A nanobody against an actinomycete cupin domain

The target, a cupin domain protein from Actinomycetes: MFVQRASEDGWVDKGARSERLLDEIYGSGYVRNLVVRLERTAQAGEEIGAHAPGTLHHVYVIEGILRTGPLNDPVELRTGDFARFPGDVPHRHESISPRVVAHLVTTLPQIRQFDPIR

The starting nanobody, numbered sequentially rather than by an antibody scheme: QVQLVESGGGLVQAGGSLRLSCAASGSIYEIPVMGWYRQAPGKQRELVAAILESGRATYADSVKGRFTISRDNAKNTVYLQMNSLKPGDTAVYYCNLLSYRLDSYFRYWGQGTQVTVSS

In silico complex, binder last:
Amino acid sequence: MFVQRASEDGWVDKGARSERLLDEIYGSGYVRNLVVRLERTAQAGEEIGAHAPGTLHHVYVIEGILRTGPLNDPVELRTGDFARFPGDVPHRHESISPRVVAHLVTTLPQIRQFDPIR
Amino acid sequence: QVQLVESGGGLVQAGGSLRLSCAASGSIYEIPVMGWYRQAPGKQRELVAAILESGRATYADSVKGRFTISRDNAKNTVYLQMNSLKPGDTAVYYCNLLSYRLDSYFRYWGQGTQVTVSS
Repeated sequence: MFVQRASEDGWVDKGARSERLLDEIYGSGYVRNLVVRLERTAQAGEEIGAHAPGTLHHVYVIEGILRTGPLNDPVELRTGDFARFPGDVPHRHESISPRVVAHLVTTLPQIRQFDPIR
Repeated sequence: QVQLVESGGGLVQAGGSLRLSCAASGSIYEIPVMGWYRQAPGKQRELVAAILESGRATYADSVKGRFTISRDNAKNTVYLQMNSLKPGDTAVYYCNLLSYRLDSYFRYWGQGTQVTVSS
């Protein structure tokens, strides 16, 4: 069993965004499990470039209103809402409320035994 | 961007040892995963070993107990110590890393280094 207590210092500040790494697992693929905290800014949310092919983002909003998703297909999520979208296209996260807290799970597929090298 | 430089391959007799190294250079600050894959002629690429930034490692069943993966986070370098080598370990070995930057994940591959195990 792995346990991380909320009282442990695991937050990394990156300006208007803070991240807390809950866990990461490397098995048949890679899973990164974060809690993210976003502050609303006067500027549009930072554009996030395309990730490795097959990347998926799973977002659950713990608190606030979050605009997220692909640049050409964004969605607004409120507290308790969930969305899954491809992380291998340009996308953005924007805090619509003064602050957003969300659970972000990112999955990346492993290179499978049947994928040829080109 | 990021460049990977692999070294340490070569020809070795069965039962021998080799140590592979892969150094990452460029503008990288976070590398959650580093690892080694291999591909023998006519076969698909397979995972050999991977290691997280924390030091937690995963191995293919075929190499457990013989190979050891390690990393030096200060040098952004991953190593594969290969002991008790067998002819079936003959393959091109590729370094791979997963970098993390600004909410983005990127995979980088080395050019490969040949390991040949003679009987």

The site combines strands and loops of the target. Its Tyr26 and Tyr30 meet the binder's CDR1 and CDR2, while CDR3 reaches the charged Arg17, Glu19 and Arg32, the loop around His51, and Leu108. All structures and binding outcomes here are computed from models, not measured.

1. D103S reduces predicted binding, and the mutant has no reliable pose. Binder Asp103 forms a salt bridge with target Arg17 and a backbone hydrogen bond to His51. Neutral serine cannot supply the ion pair, which may explain the loss.

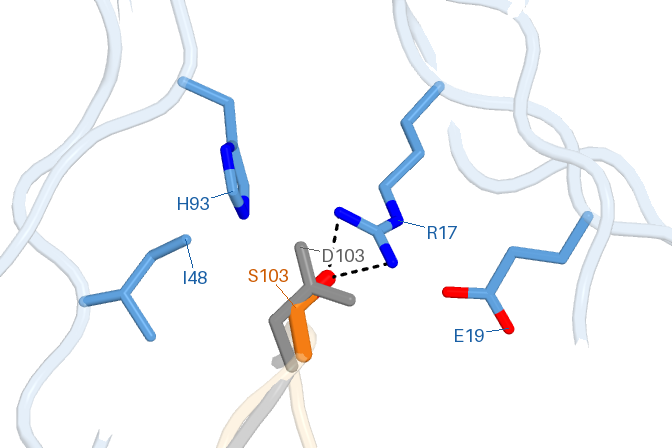
D103S near target Arg17, Glu19, Ile48 and His93, with the old side chain gray, the new one orange and target residues blue. Each close-up shows one of several predicted models, with close polar atoms joined by dashes; only those that persist from model to model count as bonds in the text.

2. V33L raises predicted affinity and becomes the current lead. Valine touches target Tyr26 and Tyr30; leucine keeps only Tyr26, but binder Pro32 and Leu52 now cover Tyr30. Binder Leu102 also reaches target Lys14, while Arg56 loses its salt bridge to target Asp23. The larger side chain probably helps by rearranging the packing around it.

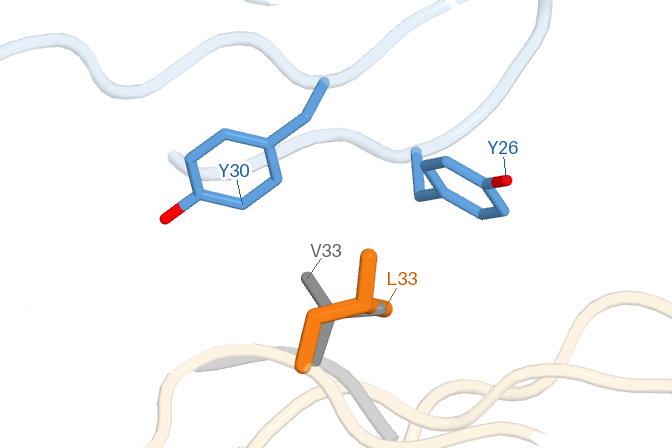
V33L beside target Tyr26 and Tyr30.

3. With L33E+L102I+D103P, predicted affinity falls steeply and no trustworthy pose emerges. The mutant puts a charge where leucine meets target Tyr26, reshapes the contact with Lys14, and removes the aspartate that pairs with Arg17. Any of these could be responsible.

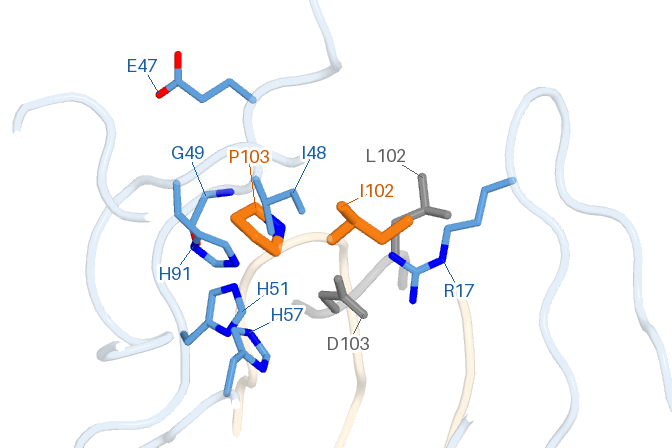
D103P and L102I laid onto the earlier pose, near target Arg17, His51 and His57.

4. N96L is computed to be unfavorable. Leucine rests against target Ile111, which asparagine only grazes, and the salt bridge to target Asp23 returns, though binder Leu102 leaves target Lys14. These contacts do not clearly explain the decline.

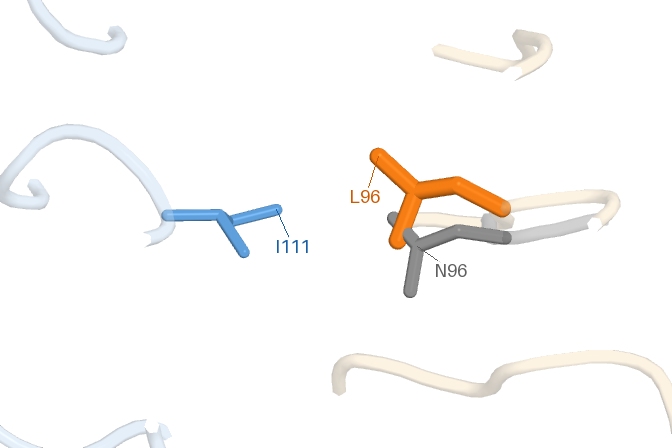
N96L beside target Ile111.

5. The modelled interface deteriorates with E30D. Binder Glu30 pairs with both Lys14 and Arg32 of the target, whereas the shorter aspartate holds only Lys14. Packing on target Lys14 and Ile117 is also lost. Reach seems to matter as well as charge.

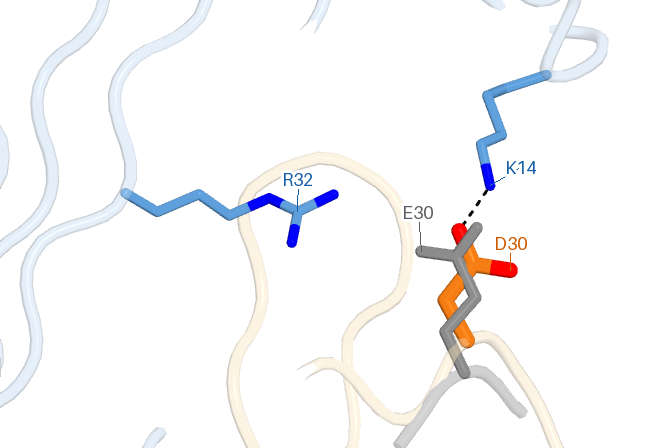
E30D with target Lys14 and Arg32.

6. Y105E is expected to be a far weaker binder and cannot be placed with confidence. The tyrosine lies against target Tyr30, Arg32, Thr106 and Leu108. Glutamate presumably cannot replace that broad ring, and its charge would be costly to bury beside leucine.

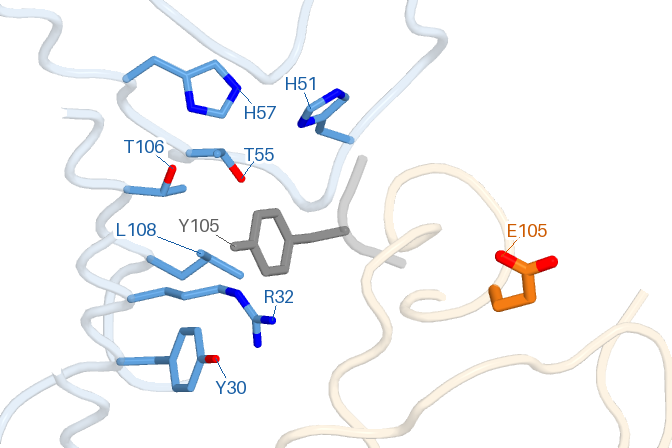
Y105E laid onto the earlier pose, among target Tyr30, Arg32, Thr106 and Leu108.

7. S104P sharply reduces predicted binding, leaving the pose uncertain. Serine touches and hydrogen-bonds to target His51. Proline offers neither a hydroxyl nor a backbone NH, and its ring may force CDR3 out of shape.

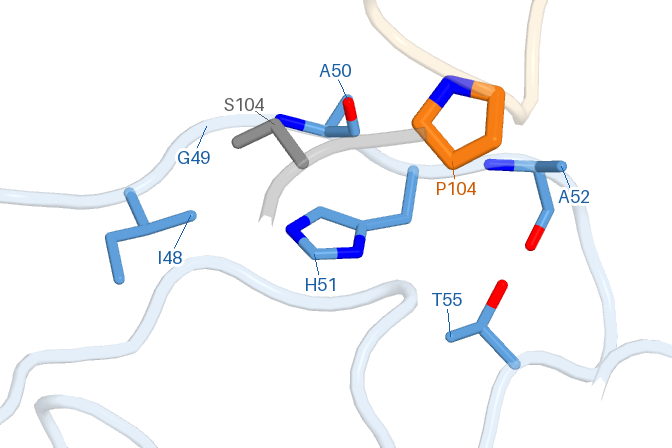
S104P laid onto the earlier pose, beside the target loop containing Ala50, His51 and Ala52.

8. Predicted affinity drops heavily with E30Q, which yields no dependable pose. Glutamine has the length of glutamate but cannot form its salt bridges to target Lys14 and Arg32. Together with the milder loss for aspartate, this suggests that charge matters more than reach.

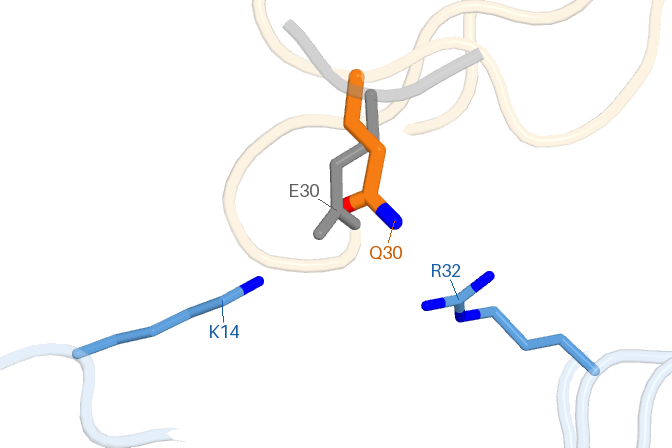
E30Q with target Lys14 and Arg32.

9. L52R is computed to be strongly unfavorable, with no settled binding mode. Leucine nestles against target Glu24, Ile25, Tyr26 and Tyr30. Despite the nearby acid, this largely nonpolar patch probably suits a long, charged side chain poorly.

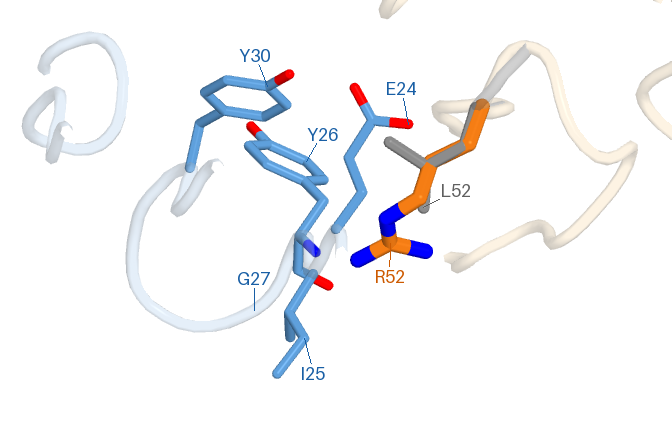
L52R laid onto the earlier pose, against target Glu24, Ile25, Tyr26 and Tyr30.

10. Y100R greatly improves predicted binding and is carried forward. Tyrosine hydrogen-bonds to target Arg17 and Glu19; arginine forms a salt bridge with Glu19 and retains the packing on Arg32. Binder Arg101 also gains a salt bridge to target Glu47, and Arg45 meets target Phe114. These gains apparently outweigh the nearby positive charges of target Lys14, Arg17 and Arg32.

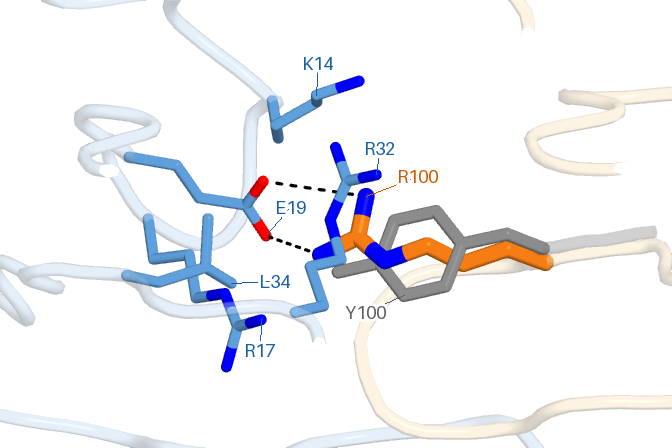
Y100R among target Lys14, Arg17, Glu19 and Arg32.

11. F106S leaves predicted binding essentially unchanged, so the current lead stays. Phenylalanine covers target Glu47, Ala50 and His51, whereas serine touches Ala50 and hydrogen-bonds to its backbone. Binder Arg101 loses target Glu47, but Arg107 gains a bond to the backbone of target Pro109. The exchanges seem to balance.

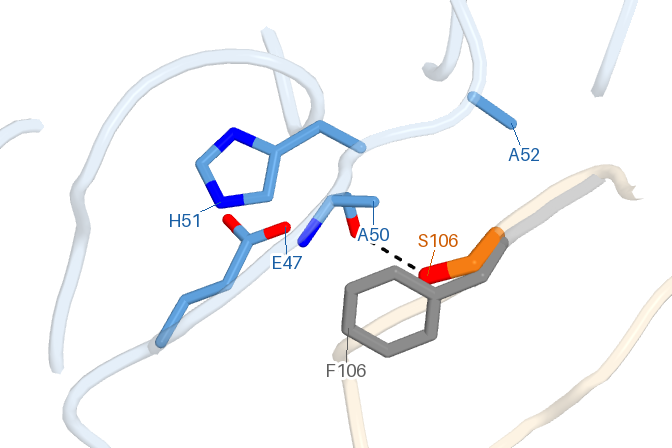
F106S beside target Glu47, Ala50, His51 and Ala52.

12. For Y29T+R100Q+F106S, the modelled interface deteriorates badly. Binder position 29 makes no lasting contact either way, and Ser106 only brushes the target. Gln100 gives up the salt bridge to target Glu19 and most of the packing on Arg32. Since F106S alone is neutral, R100Q is the likeliest cause, though it is not isolated.

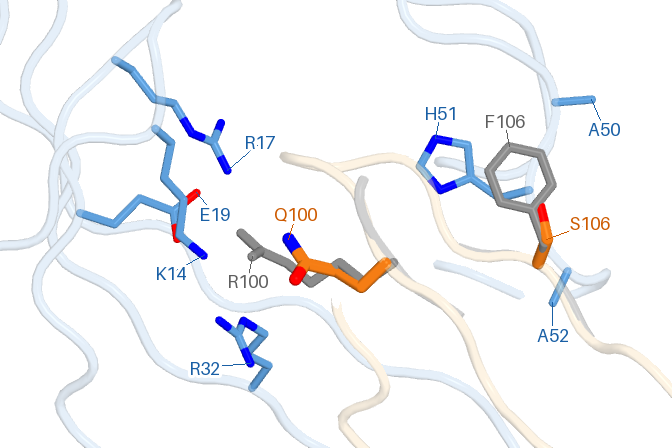
F106S and R100Q near target Glu19, Arg32, Ala50 and His51.

13. R56L is expected to bind much more weakly. Arginine donates a hydrogen bond to the backbone of target Glu24; leucine cannot, and finds no steady contact. Packing on target Phe114 and Glu47 also fades, suggesting that this bond helps position the whole binder.

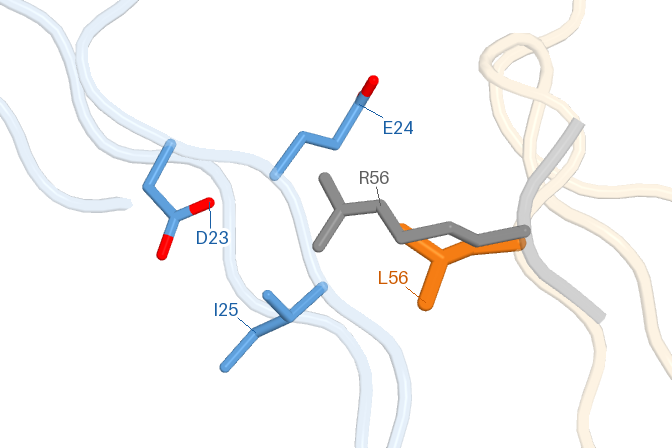
R56L near target Asp23, Glu24 and Ile25.

14. Predicted affinity rises with E53S+S104H+R107Y, which becomes the current lead. His104 keeps serine's contact with target Glu47, adds His51 and His91, and hydrogen-bonds to His51. Tyr107 spreads over target Ala52, Leu108 and Ile111, where arginine meets only Ile111. Ser53 just reaches target Glu24, replacing an acid with no steady partner. The rings plausibly fill the interface better, but no single replacement can be credited.

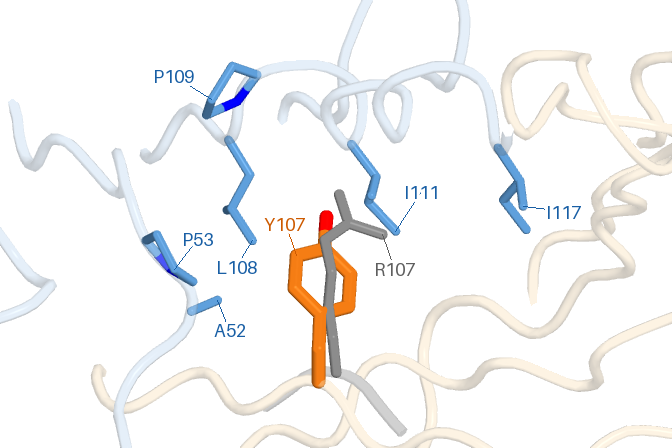
R107Y among target Ala52, Leu108, Pro109 and Ile111.

15. L52K lowers predicted affinity drastically and gives no credible pose. Lysine, like arginine, replaces the compact hydrocarbon lying against target Glu24, Ile25, Tyr26 and Tyr30. The two results suggest that this patch disfavors long cations.

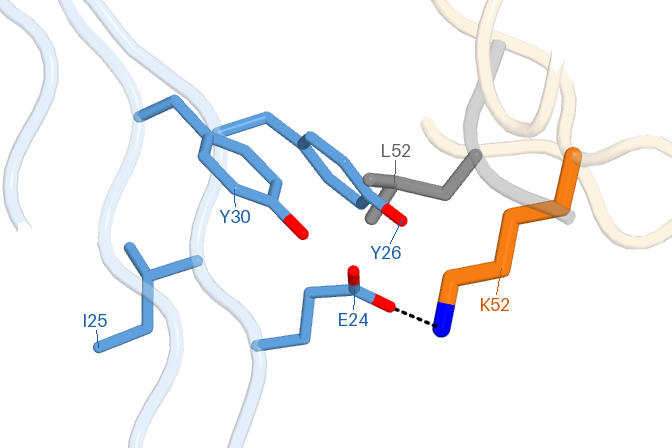
L52K against target Glu24, Ile25, Tyr26 and Tyr30.

16. S53R+R101P+L102Q is computed to be highly unfavorable. Arg53, like serine, hardly reaches target Glu24. Pro101 forfeits the salt bridge to target Glu47, and Gln102 loses most of leucine's packing on Lys14 and Arg17. Binder Glu30 also parts from target Lys14. The damage may be shared among the replacements.

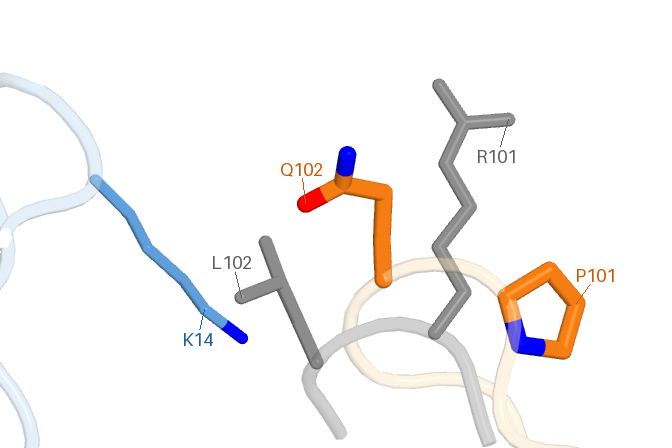
L102Q and R101P near target Lys14, with the old binder laid onto the new pose.

17. Predicted binding is greatly reduced by Y105T. Threonine preserves the backbone hydrogen bond with target Ala52 and adds a bond to Thr55, but loses the ring's packing on His57, Thr106 and Leu108. As with glutamate, polar groups appear unable to stand in for the aromatic bulk.

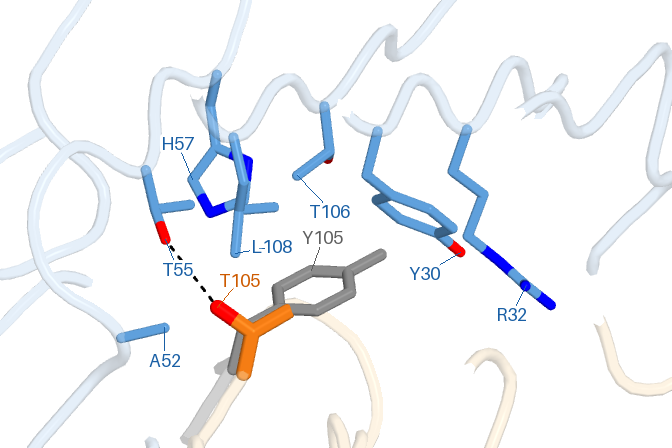
Y105T among target Ala52, Thr55, His57, Thr106 and Leu108.

18. L102A+D103P+Y105A is expected to be a much weaker binder, and its pose shifts. Ala102 loses target Lys14 and Arg17. Pro103 trades the bonds to target Arg17, His57, His91 and His93 for contacts with Ile48 and His51. Ala105 makes only backbone bonds. Salt bridges to target Lys14 and Glu19 vanish too, so the loss cannot be assigned to one position.

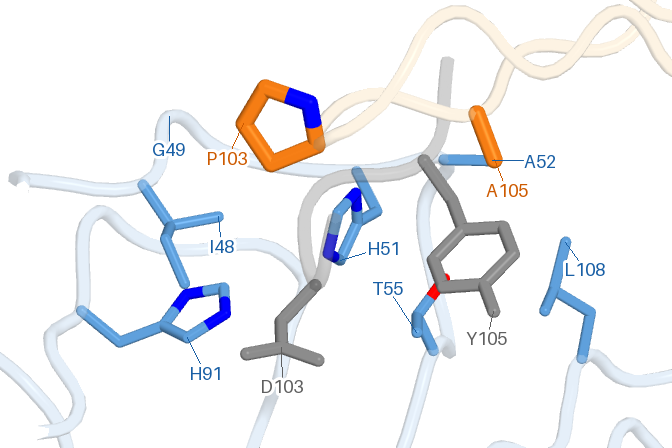
Y105A and D103P near target Ile48, His51, Ala52 and Leu108.

19. A50Q has no appreciable effect on predicted affinity and is not kept. Glutamine lies against target Tyr26, as alanine does, while binder Leu52 and Thr58 lose their contacts with that residue. There appears to be room for a larger side chain, but no net benefit.

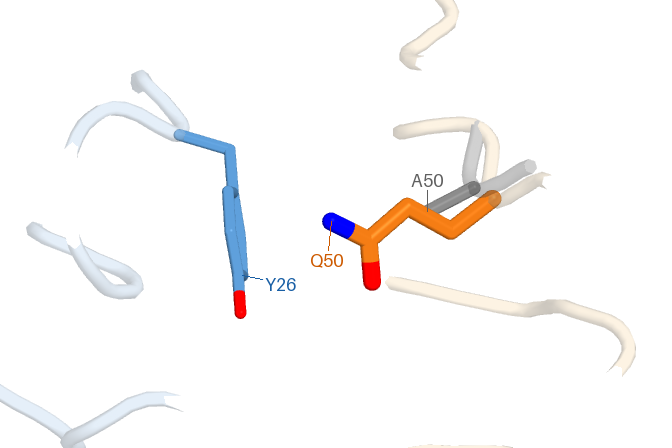
A50Q beside target Tyr26.

The best design is mutant 14, carrying V33L+E53S+Y100R+S104H+R107Y. Its interface is modelled with confidence, and its predicted binding is far better than that of the starting nanobody.

Its sequence: QVQLVESGGGLVQAGGSLRLSCAASGSIYEIPLMGWYRQAPGKQRELVAAILSSGRATYADSVKGRFTISRDNAKNTVYLQMNSLKPGDTAVYYCNLLSRRLDHYFYYWGQGTQVTVSS

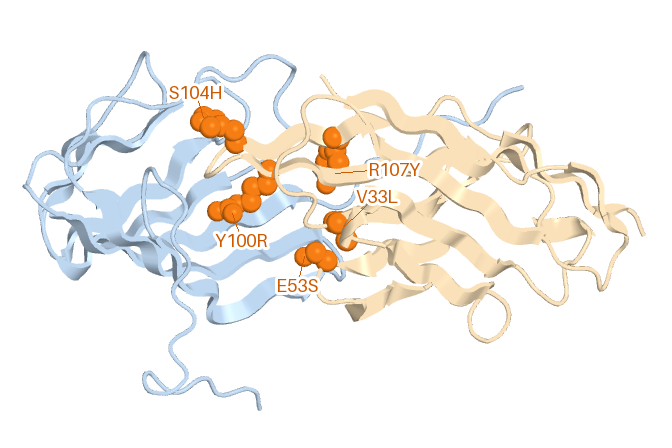
The final complex, with the target pale blue, the binder pale orange and the side chains that differ from the start as orange spheres.

The predictions favor nonpolar cover for the target's Tyr26 and Tyr30, supplied chiefly by binder Leu33 and Leu52, with Arg56 bonding to the target backbone nearby. They also favor an aromatic ring at binder position 105, against target His57, Thr106 and Leu108. His104 and Tyr107 extend the packing on either side, although their benefit is seen only together with Ser53.

At the charged part of the site, the models prefer individually matched partners: binder Glu30 for target Lys14, Asp103 for Arg17, and Arg100 for Glu19. Binder Arg101 adds a pair with target Glu47 but is not tested alone. Positions 50 and 106 of the binder tolerate the polar replacements tried. The predictions argue against shortening or neutralizing Glu30, removing the charge of Asp103, putting a long cation at 52 or leucine at 56 or 96, giving up the ring at 105, and introducing proline at 104.